# Mutating a nanobody against a DUF3850 protein from Thomasclavelia

The target, a DUF3850 domain-containing protein from Thomasclavelia: MVHEKLKMKGRHEIMIKTHELDVTASKFSELLESNYKIIKQNDYEQNDYILFREIETVEEEVSYTSKSQLTQIKQIINDEGIKEGYVLAVLNKI

The starting nanobody: QVQLVESGGGLVQAGGSLRLSCAASGRTDNIDAMGWFRQAPGKEREFVAVVWLDNGNTDYAHSVKGRFTISRDNAKNTVYLQMNSLKPEDTAVYYCAVLVRESPGILYWYWGQGTQVTVSS

A model of the two together, with the target as the first chain:
């Protein structure tokens, strides 16, 4: 409720949702090379942020590396060429 | 609820310097990052700089890299933006921003009221 009200107040909006996604090193590298990423469907909205955090698995234990990338969603595309349950996110890298 | 108060804006000649400050108060135990955004008239609010509180890493918009430096004090509740070699294109309202973690996977950027920076040629 508060988020939706603040989003509708125009330029004085004081908060915007940021989604956190954990990605493997290879998927993180792909992010750095392009402004598009296929991601699992969720409640993404245009102008929301996604914080991608690189993870690694060592001896069955998952941990965060020091790498992350903040992005802003410019567009979410759901087209018949995209795997069911996924969307194409067009991103602006921060 | 977090509250942000920016200060340090003003009028400066091109080539000059300004230092912005932002104090965060209220609930601050769930802040993952502190930073600055700016908005020029008629333009979208844009990222300027961020410092990540867990490791001290910083990131900058390309347009300000090498000229602006973000830093924070030992109390972790105050962030600064040192702006050097200012250009007329840096004219904007500068917003202090904090990235607040509400729950796993859900964070929000919060912005202050902003402070005006005007760079004259």
């Amino acid at each position: 409720m508060v988020h939706e009200k603040l989003k509708m107040k125009g330029r004085h909006e004081i908060m915007i949702k940021t989604h956190e996604l954990d990605v493997t090193a290879s998927k993180f590298s792909e992010l750095l090379e392009s402004n598009y990423k296929i991601i699992k469907q969720n409640d993404y909205e245009q102008n929301d942020y996604i914080l991608f955090r690189e993870i690694e698995t060592v001896e069955e234990e998952v941990s965060y590396t020091s790498k992350s990338q903040l992005t802003q969603i410019k567009q979410i595309i759901n087209d018949e060429g995209i795997k069911e349950g996924y969307v194409l996110a067009v991103l602006n890298k921060i | 609820q977090v509250q942000l108060v920016e200060s340090g804006g003003g009028l400066v000649q091109a080539g000059g310097s300004l230092r912005l400050s932002c104090a965060a108060s209220g609930r601050t135990d769930n802040i993952d990052a502190m930073g600055w955004f700016r908005q020029a008239p008629g333009k979208e609010r844009e990222f300027v700089a961020v410092v990540w509180l867990d490791n001290g890493n910083t990131d900058y918009a390309h347009s300000v890299k090498g000229r602006f430096t973000i830093s924070r004090d030992n109390a972790k509740n105050t962030v600064y933006l040192q702006m050097n070699s200012l250009k007329p294109e840096d004219t904007a309202v500068y917003y202090c921003a904090v990235l607040v973690r509400e729950s796993p996977g859900i964070l929000y950027w919060y912005w202050g009221q902003g402070t005006q920076v005007t760079v004259s040629s």

The site centers on the target strand from K17 to E20 and the loop residues M15 and I16 just before it. The nanobody's CDR3 lies along this stretch, making backbone hydrogen bonds to I16, T18 and E20. Beside it, a largely hydrophobic patch of the target (Y49, L51, L70 and I94) meets the nanobody's F37, F47, W52 and W109.

Every structure and outcome here is computed, and none rests on a binding measurement. Numbering is sequential along each chain, with no antibody scheme applied. All mutations are in the nanobody, and each round builds on the current lead, which at first is the starting design.

## Round 1: R101T+Y110F

R101T+Y110F scores below the current lead. In CDR3, R101 forms a salt bridge with the target's E20, and Y110 rests against its M15. The mutations remove a positive charge and a hydroxyl, and the variant cannot be placed reliably on the target. With both changed at once, neither can be singled out.

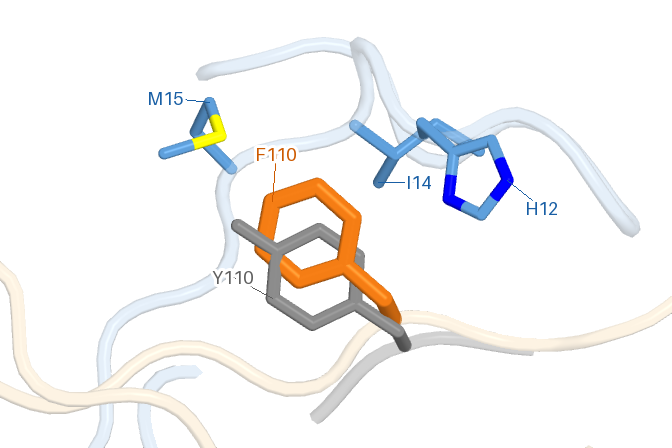
Y110F near target H12, I14 and M15, with the old side chain in gray, the new one in orange and target residues in blue. These views use one predicted model apiece and draw its polar contacts as dashes; the description keeps to bonds found in a majority of the models.

## Round 2: Y108L

Y108L also scores below the lead, with no dependable binding pose. The CDR3 tyrosine lies across the target's M15, I16 and K17. Leucine is hydrophobic too, but shorter and branched, so I suspect it cannot cover that stretch as a flat ring does.

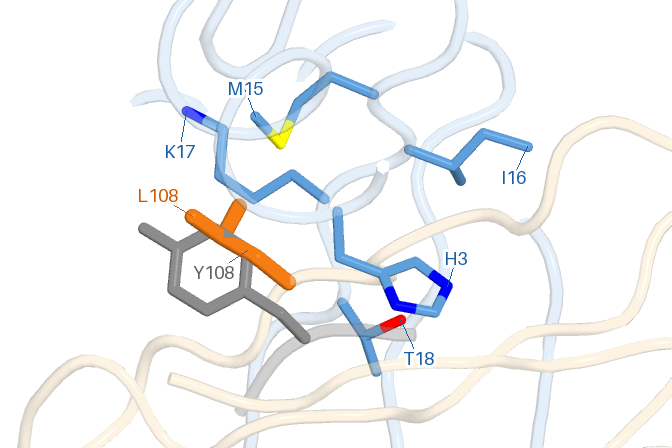
Y108L with target H3, M15, I16, K17 and T18.

## Round 3: R101A

With R101A alone, the design scores below the lead and its placement becomes uncertain. Alanine cannot make the salt bridge to target E20. It also removes a positive charge from beside target R53, but any relief from that repulsion apparently fails to cover the loss.

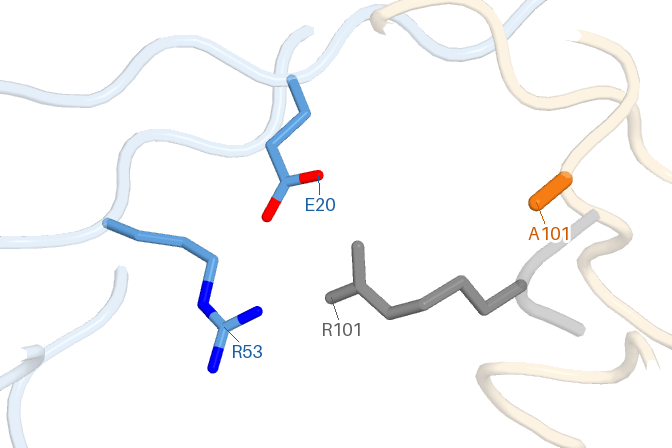
R101A with target E20 and R53.

## Round 4: G105S+Y108G

The pair G105S+Y108G scores below the lead, again without a trustworthy pose. G105 hydrogen-bonds to target E20 through its backbone, which serine could in principle still do. Y108G strips the whole ring away from the target's M15 to K17, making it the likelier cause given round 2, though the two are not separated here.

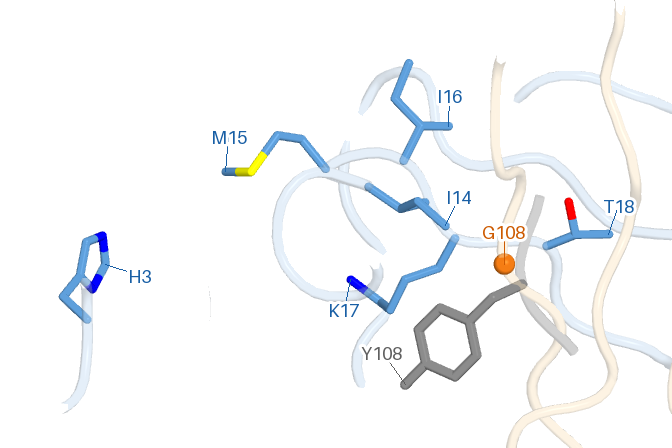
Y108G with target H3 and the stretch from I14 to T18.

## Round 5: D29S+G105R

D29S+G105R scores far above the current lead and replaces it. R105 keeps the backbone hydrogen bond to target E20, packs against that residue, and adds salt bridges to both E20 and D22. These acids are neighbors on one face of the strand, a natural setting for a long, positive side chain.

The pose shifts as well: nanobody I106 picks up target H19, while L99 comes off T18 and L107 off E20. Position 29, in CDR1, has no lasting target contact before or after. The contacts point to the arginine, but a contribution from D29S cannot be excluded.

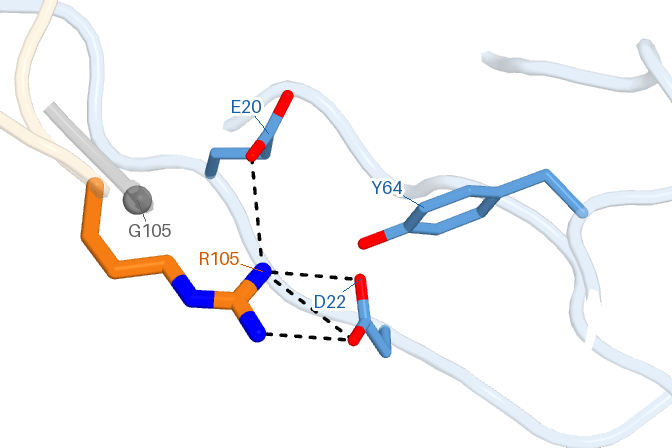
G105R with target E20, D22 and Y64.

## Round 6: R105G+I106T

R105G+I106T scores below the new lead. Glycine keeps the backbone bond to target E20 but gives up the packing and both salt bridges. The smaller, more polar T106 still touches target K17 but loses H19, while nanobody L107 settles back against E20. This fits a useful role for R105, although the two losses are mixed together.

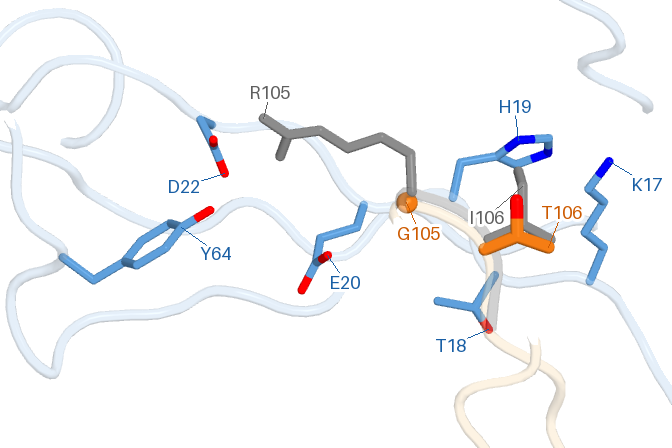
R105G+I106T with target K17 to E20, D22 and Y64.

## Round 7: L107H+Y110F

L107H+Y110F scores far below the lead, and no reliable pose emerges. L107 sits in the middle of the CDR3 pairing, both hydrogen-bonded through its backbone to target T18 and packed against it. Y110 touches target R11 and M15 in this lead. A polar imidazole at 107 is the more drastic change, but Y110F may share the blame.

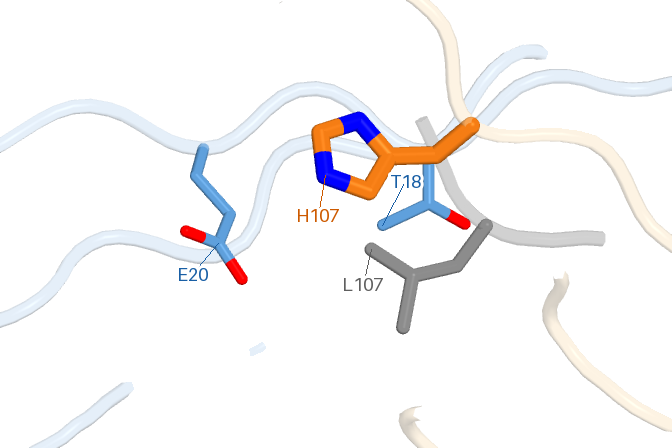
L107H with target T18 and E20.

## Round 8: L107R+Y108R

With L107R+Y108R, the design scores far below the lead and has no convincing placement. Two side chains that pack on the target, L107 on T18 and Y108 on M15 and K17, become positively charged. Lost packing and repulsion from K17 are both plausible reasons. The predicted benefit of arginine evidently depends on where it goes.

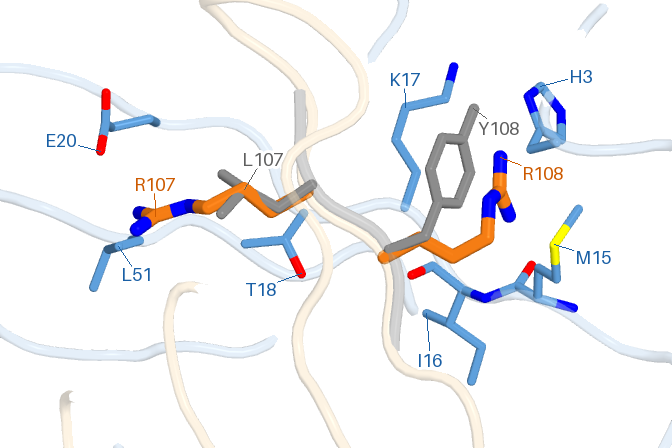
L107R+Y108R laid onto the earlier design's pose, with target H3, M15 to T18, E20 and L51.

## Round 9: Y110G

Y110G scores below the lead. The tyrosine's contacts with target R11 and M15 disappear, leaving only a glancing touch on L6. The lost packing may explain this, and glycine may also loosen the base of CDR3.

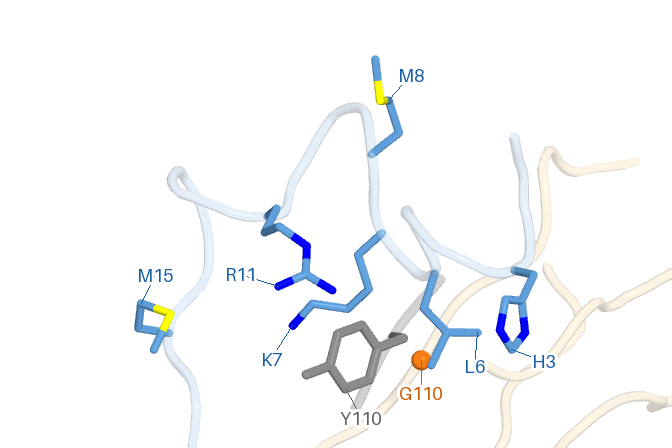
Y110G with target H3, L6, K7, M8, R11 and M15.

## Round 10: Y108L+W109D

Y108L+W109D scores far below the lead, with the pose left unresolved. W109 makes a backbone hydrogen bond to target I16 and packs against Y49 and L70, a nonpolar setting that should suit aspartate poorly. However, Y108L already cost the starting design its pose, so the aspartate's share is unknown.

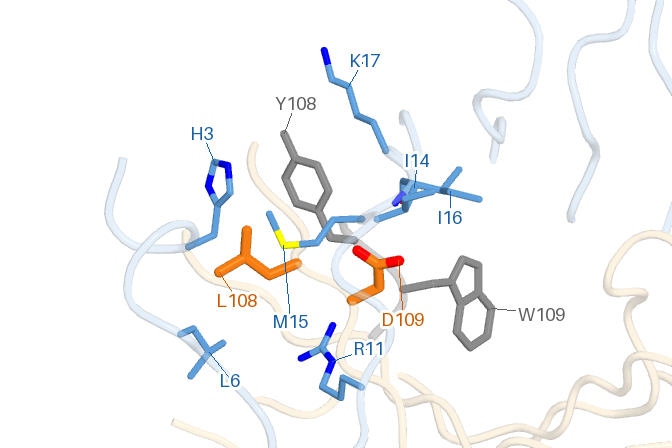
Y108L+W109D laid onto the earlier design's pose, with target H3, L6, R11 and I14 to K17.

## Round 11: N57E+E102T

N57E+E102T scores far below the lead, and the nanobody shifts on the target. In CDR2, N57 hydrogen-bonds to the backbone of target S66, whereas E57 makes no persistent contact. Glutamate is longer and lacks the amide donor, which may be why. Position 102 has no regular target contact either way, but could still affect the shape of CDR3.

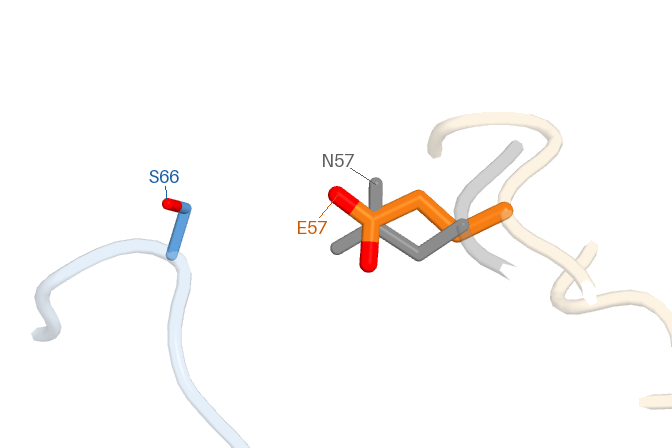
N57E with target S66.

## Round 12: R101S

R101S scores far below the lead and leaves the pose undetermined. Like alanine, serine is too short and lacks the charge to replace the salt bridge with target E20. R105 is also present to pair with E20 this time, so the two arginines do not appear to be redundant.

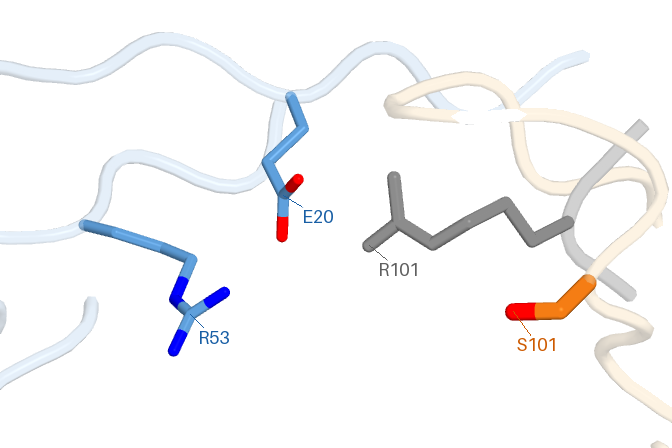
R101S with target E20 and R53.

## Round 13: W109L

W109L scores above the lead and is carried forward. Leucine keeps the packing on target Y49 but loses L70 and the backbone bond to I16. As the pose shifts, the nanobody's framework residue F37 gains target L70 and I94, F47 leaves I94, and W52 in CDR2 gains R53.

Position 109 itself touches less, so the benefit probably comes from the rearrangement. A smaller hydrophobic side chain may let the surrounding surface settle more closely.

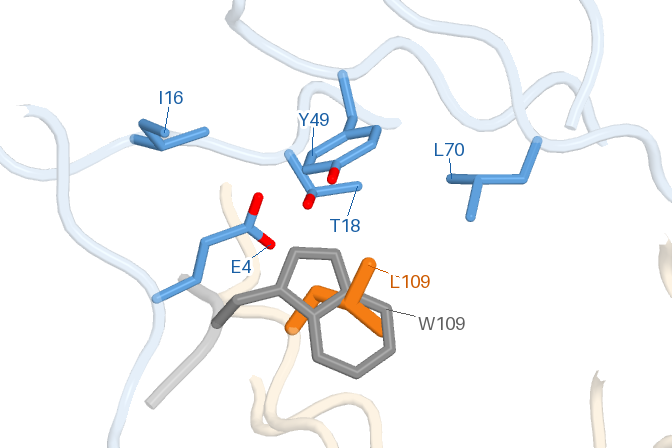
W109L with target E4, I16, T18, Y49 and L70.

## Round 14: D32A+P104D

D32A+P104D scores above the current lead and takes its place. Position 32, in CDR1, has no consistent target contact, and position 104, in CDR3, only grazes target E20 as either residue. The contacts do not explain the gain or show which mutation supplies it.

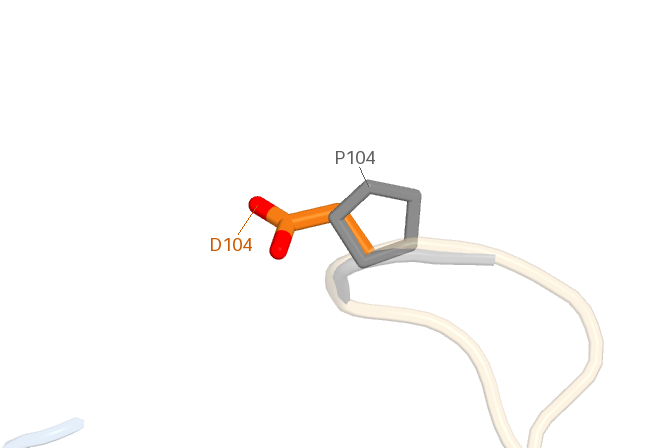
P104D, with no target residue close enough to be drawn.

## Round 15: I106Y

I106Y scores far below the lead. Locally it looks attractive: tyrosine keeps target K17 and H19, and adds packing and a hydrogen bond with D43. Nanobody L107 also gains packing on T18.

Next door, though, R105 forms a salt bridge with D43 and loses its backbone bond, packing and salt bridge with E20. My reading is that the larger ring pulls this part of CDR3 off the strand, at a cost the new contacts cannot repay.

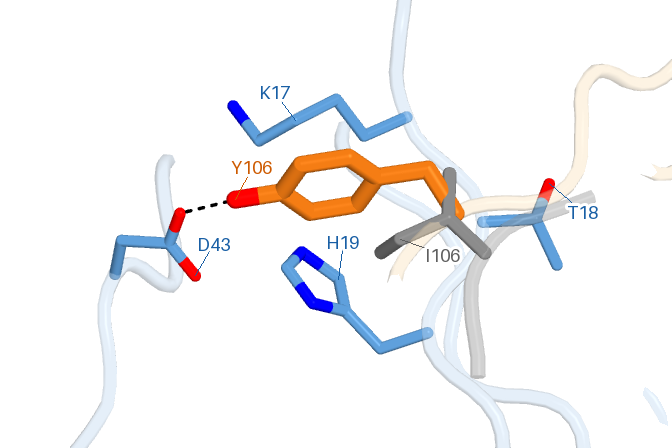
I106Y with target K17, T18, H19 and D43.

## Round 16: N55G

N55G scores about level with the lead, which stays in place. This CDR2 asparagine only brushes the target's R53 and Y64, and glycine loses even that. The side chain seems to contribute little.

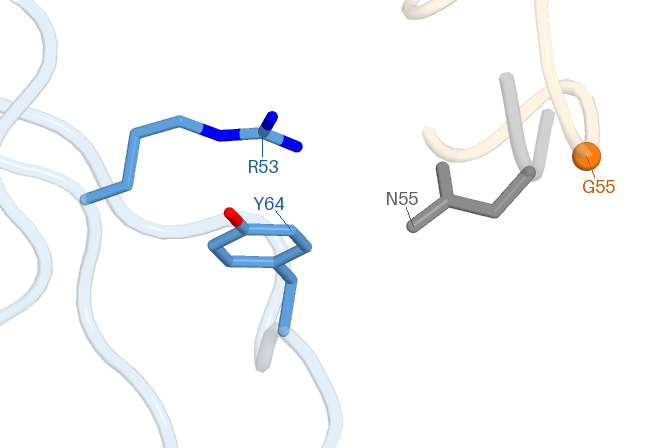
N55G with target R53 and Y64.

## Round 17: Y108F

Y108F leaves the score essentially unchanged and is not adopted. Phenylalanine covers target M15, I16 and K17 just as tyrosine does. Taken with the drop for leucine in round 2, this suggests that the ring matters and the hydroxyl is dispensable.

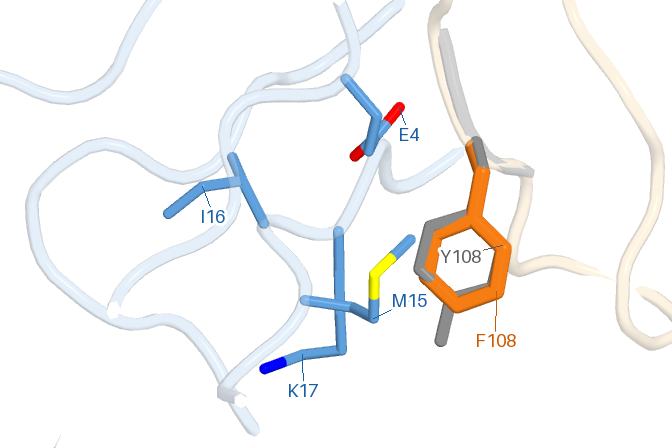
Y108F with target E4, M15, I16 and K17.

## Round 18: Y110L

Y110L scores about the same as the lead and is not kept. In this lead, unlike the earlier ones, Y110 has no stable target contact. Leucine packs on the target's M1 and H3, and nanobody L4 also meets M1, but these additions at the target's N-terminus bring no clear predicted benefit.

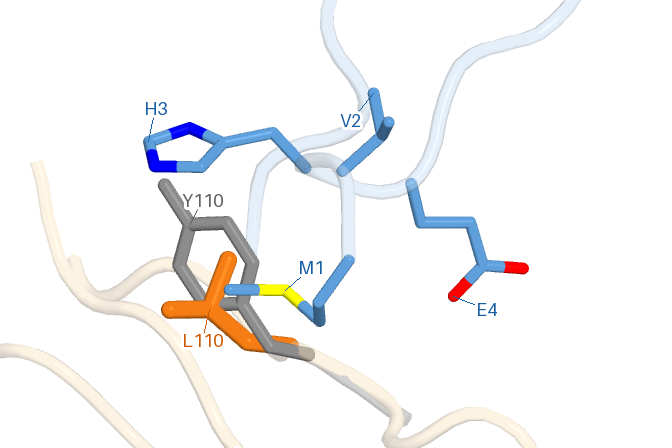
Y110L with target M1, V2, H3 and E4.

## The resulting design

The best design is the lead from round 14: QVQLVESGGGLVQAGGSLRLSCAASGRTSNIAAMGWFRQAPGKEREFVAVVWLDNGNTDYAHSVKGRFTISRDNAKNTVYLQMNSLKPEDTAVYYCAVLVRESDRILYLYWGQGTQVTVSS

It carries D29S+D32A+P104D+G105R+W109L, scores far above the starting nanobody, and has a confidently predicted interface.

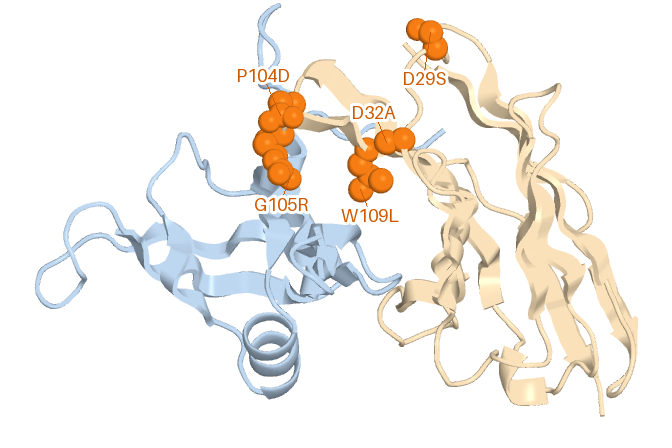
The whole final complex, with the target in pale blue, the nanobody in pale orange and side chains that differ from the start as orange spheres.

## What this target wants from a binder

The predictions favor a CDR3 paired with the target's K17 to E20 strand, with backbone hydrogen bonds from nanobody position 105 to E20 and from 107 to T18. They also favor arginines at 101, facing E20, and at 105, bridging E20 and D22. R101 has the more direct support, since it was replaced on its own.

Along the rest of the loop, the preferred side chains are isoleucine at 106 against target K17 and H19, leucine at 107, an aromatic ring at 108 over M15 to K17, and leucine over tryptophan at 109 against Y49. Position 110 accepts leucine in the final design, though glycine scores lower in an earlier lead.

Outside CDR3, the final model has nanobody F37 on target I94, W52 on L51 and R53, D54 in a salt bridge with R53, N57 bonded to the backbone of T65, N57 and D59 against S66, and W111 at V2 and E4. Of these nanobody positions, only 57 was mutated, and never alone.

The predictions argue against small neutral residues at 101, a bulky ring at 106 and loss of the ring at 108. Polar or charged residues at 107 to 109 and glutamate at 57 also look unfavorable, although that evidence comes only from paired mutations. Extra contacts are worth pursuing only if the predicted hold on E20 survives them.